Side-chain substitutions in a minibinder against ribosomal protein uL6

The surface covered by the binder centred on two helices of the large ribosomal subunit protein uL6 from Roseiflexus sp. One displayed a row of leucines with basic residues at one end, and the other was largely polar and charged. A strand and its adjoining loop bordered the site.

The target sequence was: MSRIGKKPIPVPRGVEVTITEENRVTVKGPKGTLSQQFSPEMLITHENGVITVARPSDDKRHRALHGLTRSLIANMVTGVTEGYQRILEITGIGYRAAREGKNLVLQVGFSHPIRVTPPEGITFEVLERRSANEPQQVIIRGIDKQKVGEEAAKLRALRPPEPYKGYGIKYRDERIRRKAGKAGKAR

The binder, a three-helix protein of 64 residues, began as: SYLTPGYIKQAAFKLMEQVSEDDALFKEPRAISDGIESKTAAEIEAAYERLLDIYKEIEERKAQ

The two are predicted to dock like this:
Amino acid sequence: MSRIGKKPIPVPRGVEVTITEENRVTVKGPKGTLSQQFSPEMLITHENGVITVARPSDDKRHRALHGLTRSLIANMVTGVTEGYQRILEITGIGYRAAREGKNLVLQVGFSHPIRVTPPEGITFEVLERRSANEPQQVIIRGIDKQKVGEEAAKLRALRPPEPYKGYGIKYRDERIRRKAGKAGKAR
Amino acid sequence: SYLTPGYIKQAAFKLMEQVSEDDALFKEPRAISDGIESKTAAEIEAAYERLLDIYKEIEERKAQ
């Protein structure tokens, strides 16, 4: 119980799991395949439609390894079934995004467009604005949660939201700390 | 060894999800992840041990 203290990871139908003696875990599902090597100190098993991770002791290092290993394997199972995405919003006069084949082309205030080639396992989708008052949305998708997050962060870093007008690239769920201009300081 | 730059990035990102971007417990894993591709095997091992310490700190914060 204590050494298996985290919840078992359910494995949906349609997901194949292979675990080697060296703790290489490979999951194959409808959206693709992920494989990762984990610490040999953990006991990782797949039985009865669940994956469990056990630790050899309750010391602090083993508890941290145990929790991390369980979390990363859970991400792999979700990635190959549901997938991951991050949504970015682009705000600014003259700012826009478009797809060019698989590439993302960004016009975000530089003297030239920025062309971004998606890394392996990543796709871009550009949503058309419904009205001129709405930010344009870009969706980053993939089966590897870390890669999706890293790519979204790299795109945002090209033109982070500025504090006065909010122009730039932000996560859809991001709150922007705004600074008041002269009008905002009237009282 | 199972400690690759990719594994360190996975671990760091998992920690970053649990705290706000303004938190030191976010900033350090982010810095580790951003720089890990150029590190030696010994530096990768040290980075991993530091990430495990950060994991412990986050878990202790949740227990409060």
């Amino acid at each position: 119980m204590s050494r298996i203290g985290k919840k078992p990871i359910p494995v949906p139908r349609g997901v194949e799991v292979t675990i080697t003696e060296e703790n290489r875990v490979t999951v194959k599902g409808p959206k693709g395949t992920l494989s990762q090597q984990f610490s040999p100190e953990m006991l990782i098993t797949h039985e009865n439609g669940v994956i469990t991770v056990a630790r050899p002791s309750d010391d602090k290092r083993h508890r941290a390894l145990h929790g991390l290993t369980r979390s990363l394997i859970a991400n792999m199972v979700t990635g190959v079934t549901e997938g991951y995405q991050r949504i970015l919003e682009i705000t600014g006069i003259g700012y826009r995004a478009a797809r060019e084949g698989k590439n993302l082309v960004l016009q975000v205030g530089f003297s030239h467009p920025i062309r971004v080639t998606p890394p392996e396992g990543i796709t871009f989708e550009v949503l058309e604005r419904r009205s001129a008052n709405e930010p344009q949305q870009v969706i980053i998708r993939g089966i590897d949660k870390q890669k999706v997050g890293e790519e979204a962060a790299k795109l945002r870093a090209l033109r982070p939201p500025e504090p006065y007008k909010g122009y730039g690239i932000k996560y859809r769920d991001e709150r922007i700390r705004r600074k008041a201009g002269k009008a905002g300081k009237a009282r | 060894s199972y400690l690759t730059p990719g594994y360190i990035k996975q671990a760091a990102f998992k920690l970053m999800e649990q705290v706000s971007e303004d938190d030191a417990l976010f900033k350090e894993p982010r810095a580790i992840s951003d720089g890990i591709e150029s590190k030696t095997a010994a530096e990768i091992e040290a980075a991993y041990e530091r990430l495990l310490d950060i994991y412990k700190e986050i878990e202790e914060r949740k227990a409060q």

Every structure and every verdict on binding came from prediction, not measurement. Each step made one substitution in the working design, meaning the best binder so far, and was judged against it.

The first step was Tyr2→Leu, and one would have expected this variant to bind far more weakly. Tyr2, in the binder's opening loop, lay across target Gln37, Phe38, Ser39 and Pro40, whereas leucine reached only Gln37. The smaller, branched side chain probably could not cover this stretch as a flat ring did. Tyrosine stayed.

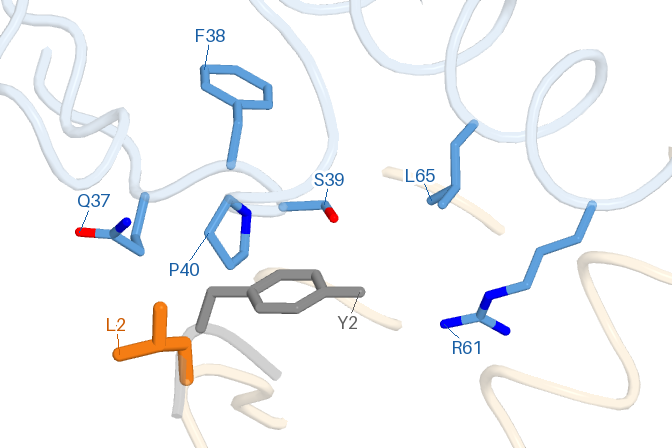
Tyr2→Leu near target Gln37 to Pro40, with the old side chain in gray, the new one in orange and target residues in blue. Dashes in these pictures mark polar contacts in a single prediction; a bond that most other predictions lack is treated as absent in the text.

Next came Lys9→Ile, and the prediction, in short, was far worse. In the binder's first helix, Lys9 had rested against target Gln146 and formed a salt bridge with target Glu150. Isoleucine could offer no such charge pairing, but the variant could not be placed reliably on the target, so this explanation remained an inference. Lysine was retained.

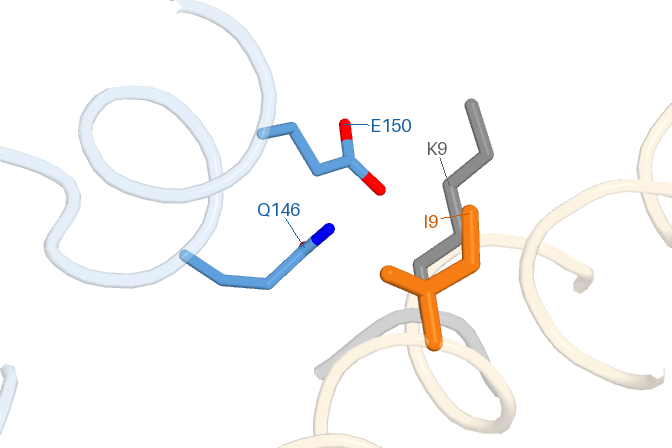
Lys9→Ile beside target Gln146 and Glu150.

Tyr2→Phe was predicted to favor binding strongly. Phenylalanine covered the same target residues as tyrosine, Gln37 through Pro40, so the contacts alone did not explain the gain. Possibly it preserved the fit of the ring while avoiding the cost of partly burying a hydroxyl group. This variant became the working design.

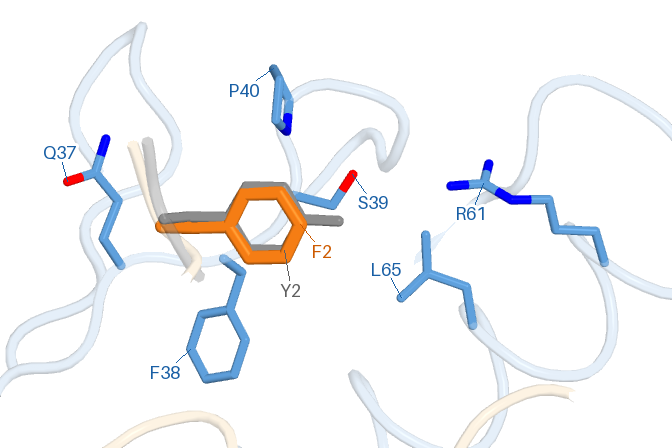
Tyr2→Phe beside target Gln37, Phe38, Ser39 and Pro40.

When Gln10→Tyr was evaluated, the computed verdict was strongly unfavorable. Gln10, in the binder's first helix, had fitted against target Leu72 and Gln146 and hydrogen-bonded to target Asp144. The variant gave no trustworthy bound arrangement to inspect, although a rigid, bulky ring may have been hard to accommodate here. It was set aside.

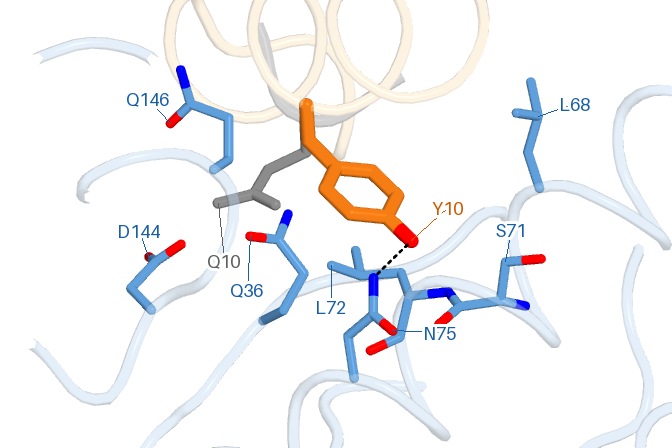
Gln10→Tyr among target Gln36, Leu72, Asp144 and Gln146.

One would have expected the Tyr48→Met variant to bind about as tightly as the working design. In the binder's third helix, tyrosine had leaned on target Leu65, while methionine only grazed that residue and target Leu68. Elsewhere, binder Tyr7 gained contact with target Leu72, and binder Glu60 lost its salt bridge to target Lys60. These shifts may have balanced out, and tyrosine remained.

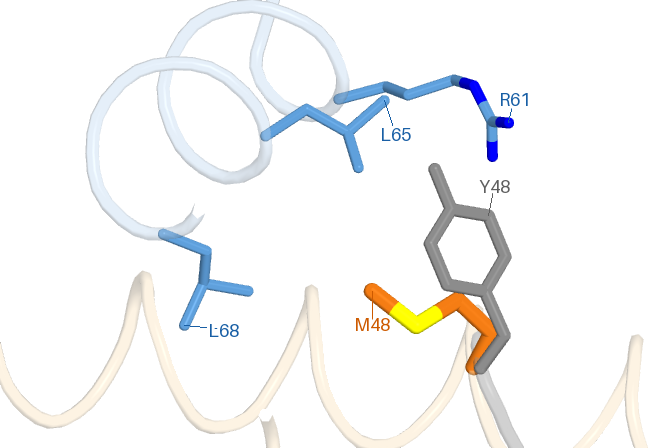
Tyr48→Met near target Arg61, Leu65 and Leu68.

For Glu21→Asp, the prediction in a word was neutral. This glutamate, in a binder loop, only brushed target Tyr171, and the shorter aspartate made no lasting contact. There seemed to be little to lose at this edge of the site, and the substitution was not kept.

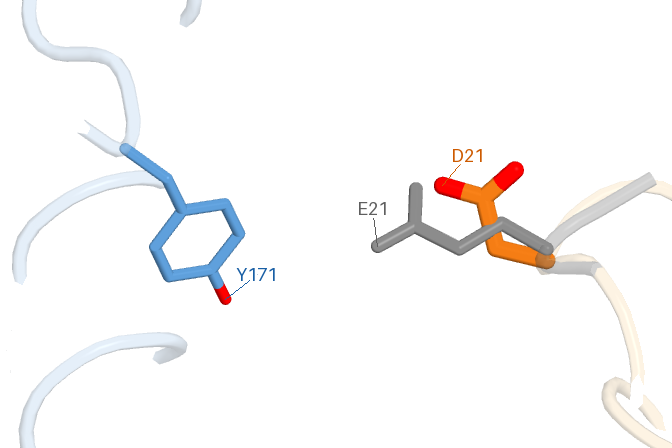
Glu21→Asp near target Tyr171.

Gln10→Arg had a neutral influence on predicted binding. Arginine replaced the hydrogen bond to target Asp144 with a salt bridge and stayed against target Gln146. It left target Leu72 but lay against target Gln36 and hydrogen-bonded to it, while binder Phe13 exchanged target Lys145 for Glu150. The flexible side chain apparently found an equivalent arrangement, and glutamine stayed.

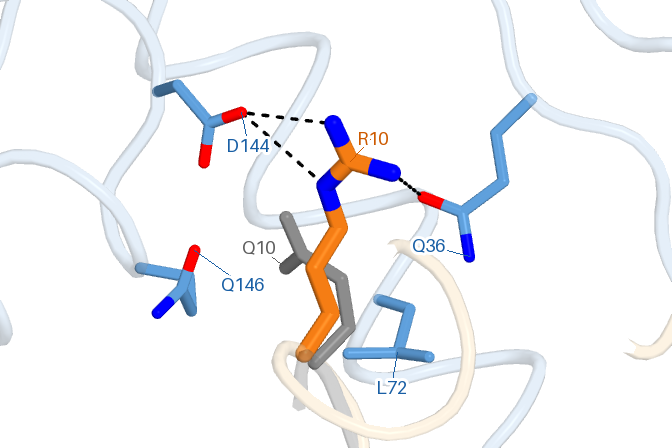
Gln10→Arg among target Gln36, Leu72, Asp144 and Gln146.

Glu17→Asp was assessed next, and the computed call was neutral. Either acid, projecting from the binder's first helix, formed a salt bridge with target Lys145, and binder Phe13 again shifted from that lysine to target Glu150. The charge pair seemed to tolerate a shorter reach. The working design was unchanged.

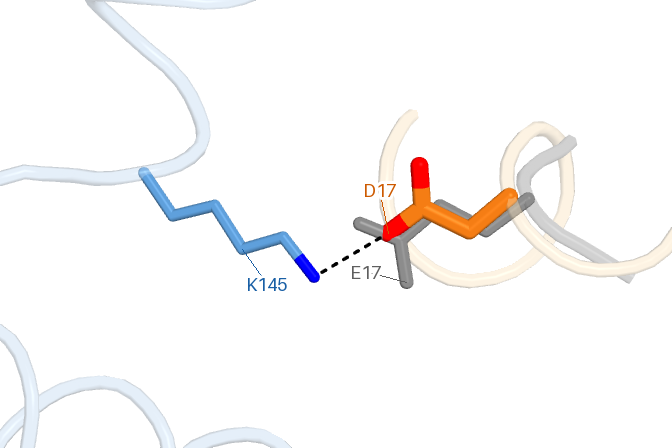
Glu17→Asp beside target Lys145.

With Ala24→Pro, one would have expected much the same affinity. Neither residue, in the binder's second helix, made persistent contact with the target. Proline often disrupts helices but is tolerated near their beginnings, which may have applied here. Alanine was retained.

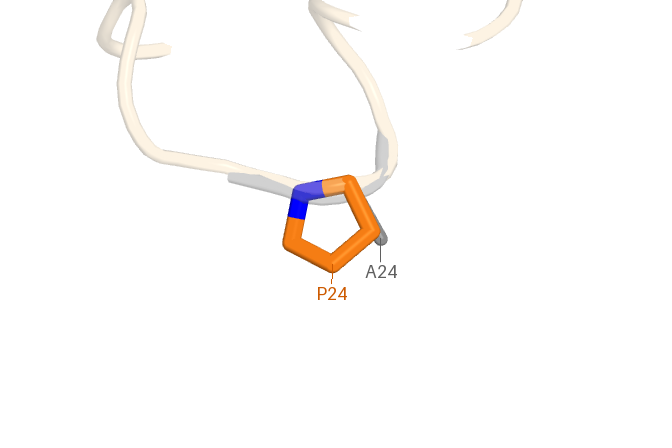
Ala24→Pro, with no target residue near enough to be drawn.

The predicted effect of Leu52→Ile could be summed up as neutral. From the binder's third helix, leucine had touched target Arg61, Ala64 and Leu65. Its isomer kept only Leu65, while binder Tyr7 picked up target Gln36. An aliphatic group of this size apparently sufficed, but it brought no advantage and was not adopted.

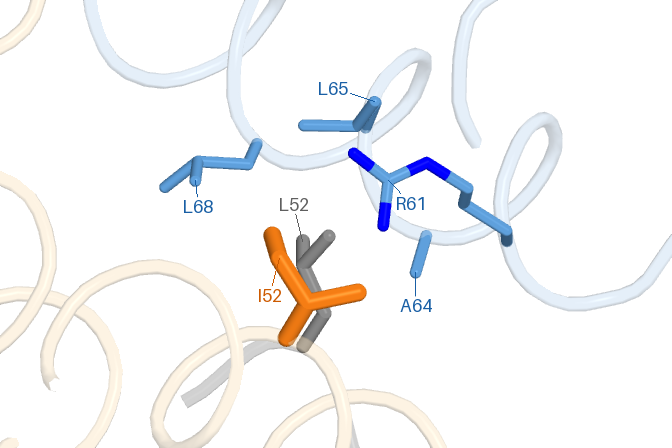
Leu52→Ile near target Arg61, Ala64 and Leu65.

Lys14→Val, in the binder's first helix, favored binding in the prediction. Lysine had lain against target Leu68 and Ser71, and valine kept both while adding target Leu72. Binder Tyr7 also moved from target Phe38 to Leu72. A compact nonpolar side chain probably suited this leucine-rich patch better than a long, charged one. Val14 joined Phe2 in the working design.

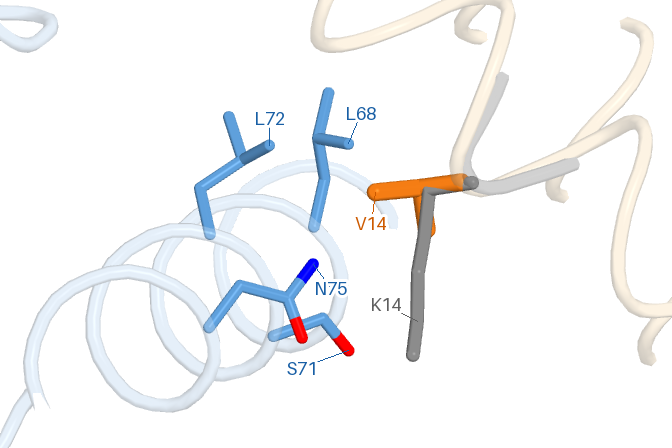
Lys14→Val against target Leu68, Ser71, Leu72 and Asn75.

On evaluation, Arg30→Gln was predicted to be neutral. The arginine, in the binder's second helix, made only glancing contact with target Ala153, and glutamine had no consistent partner. The position seemed peripheral, and arginine remained.

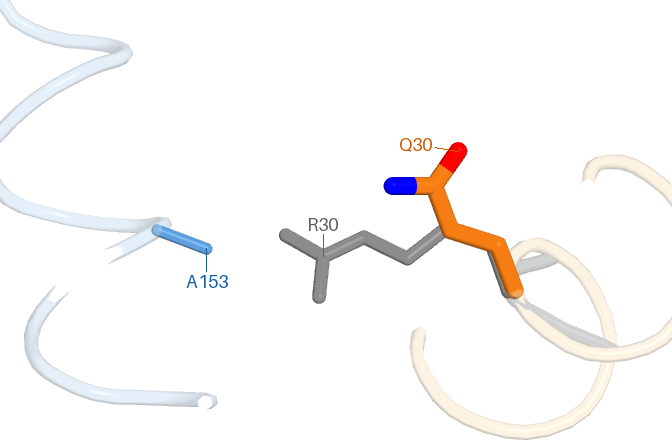
Arg30→Gln near target Ala153.

The Glu60→Asp variant was expected to bind about as tightly as the working design. Near the end of the binder's third helix, both acids formed a salt bridge with target Lys60. Preserving the charge was probably enough, and the substitution was not carried forward.

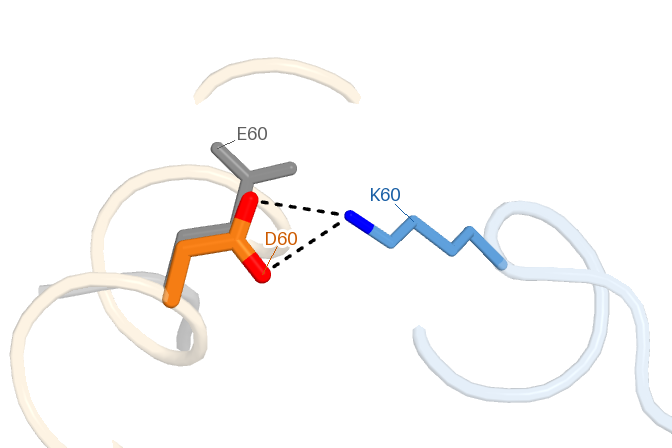
Binder Glu60→Asp beside target Lys60.

For Gln10→Leu, the one-word forecast was neutral. Leucine gave up the hydrogen bond to target Asp144, kept target Leu72 and Gln146, and added target Gln36. The extra packing may have offset the lost bond. Glutamine stayed, although arginine and leucine had both matched it, suggesting that tyrosine's difficulty lay in its shape.

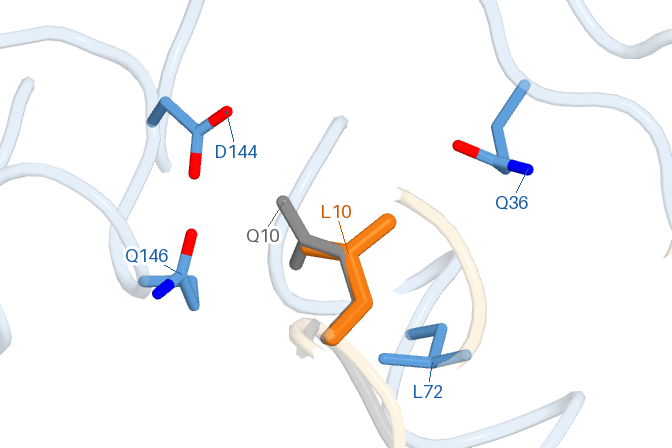
Gln10→Leu among target Gln36, Leu72, Asp144 and Gln146.

Ala11→Ile, in the binder's first helix, neither favored nor disfavored modelled binding. Both side chains met target Leu68, so the added bulk found no new partner. Binder Tyr7 gained target Gln36 and Phe38, while binder Glu17 lost its packing against target Lys145. With no net benefit predicted, alanine was kept.

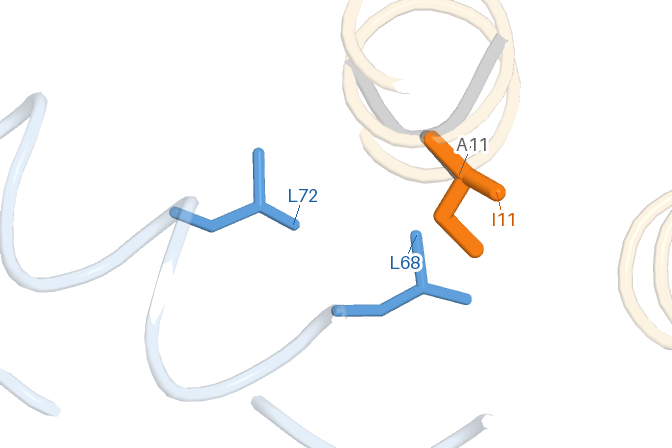
Ala11→Ile near target Leu68 and Leu72.

Tyr55→Met was examined, and the computed verdict was neutral. The ring, in the binder's third helix, had spread over target Ala64, Gly67 and Leu68, whereas methionine reached only Ala64. Binder Glu17 also lost its packing against target Lys145. The contacts did not explain why these losses cost so little. Tyrosine remained.

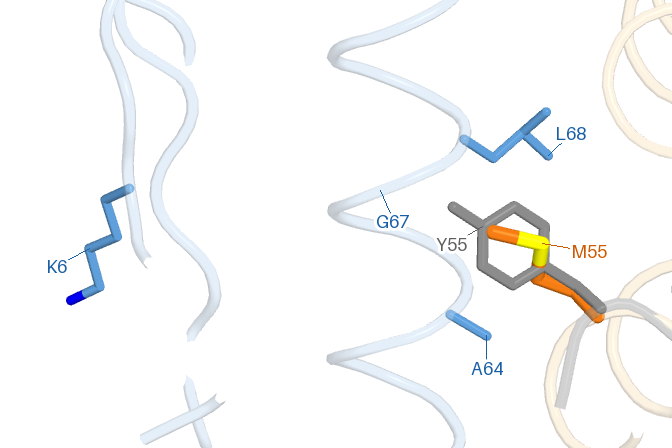
Tyr55→Met near target Lys6, Ala64, Gly67 and Leu68.

One would have expected the Leu52→Tyr variant to bind far more weakly. Tyrosine kept target Arg61 and Ala64 but left Leu65 for Lys60, hydrogen-bonding to that target residue's backbone. Binder Tyr55 lost target Gly67 and Leu68, and the salt bridge from binder Glu60 to target Lys60 disappeared. Unlike isoleucine, the ring was probably too large to fit without displacing its neighbours. Leucine was retained.

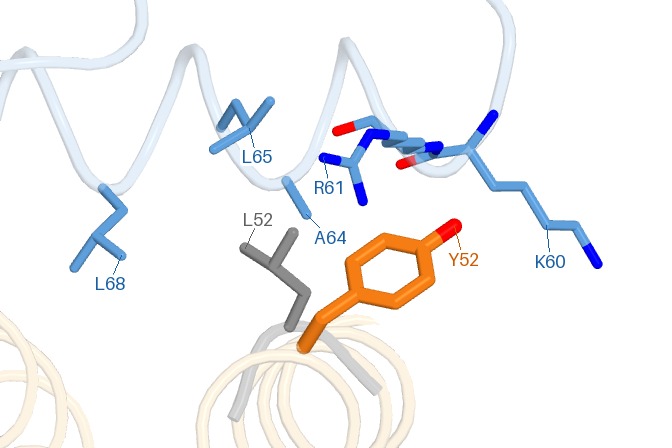
Leu52→Tyr among target Lys60, Arg61, Ala64, Leu65 and Leu68.

The highest-ranked design carried Tyr2→Phe and Lys14→Val. Its interface was modelled with confidence, and it was predicted to bind far better than the starting design.

Its sequence was: SFLTPGYIKQAAFVLMEQVSEDDALFKEPRAISDGIESKTAAEIEAAYERLLDIYKEIEERKAQ

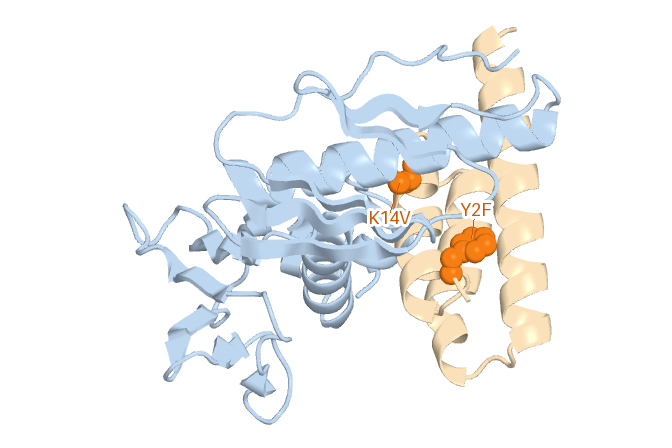
The whole final complex, with the target in pale blue, the binder in pale orange and the side chains from Tyr2→Phe and Lys14→Val as orange spheres.

Taken together, the predictions favored an aromatic ring without a hydroxyl at binder position 2, covering target Gln37 to Pro40. Along the target's leucine-rich helix they favored modest aliphatic side chains: valine at binder position 14, against target Leu68, Ser71 and Leu72, and leucine or isoleucine at binder position 52, against target Leu65. Binder Tyr7, Ala11, Tyr48 and Tyr55 completed this face, and the last three each tolerated a nonpolar replacement.

Around that core, the predictions favored complementary charge, notably lysine at binder position 9 opposite target Glu150. Either acid served at binder positions 17 and 60, facing target Lys145 and Lys60, and position 10 accepted glutamine, arginine or leucine. Binder Phe13 lay on the target's polar helix and binder Glu49 paired with target Arg61, though neither was varied. The changes to avoid, by these predictions, were trading the ring at binder position 2 for leucine, replacing the lysine at 9 with isoleucine, and placing a bulky tyrosine at 10 or 52.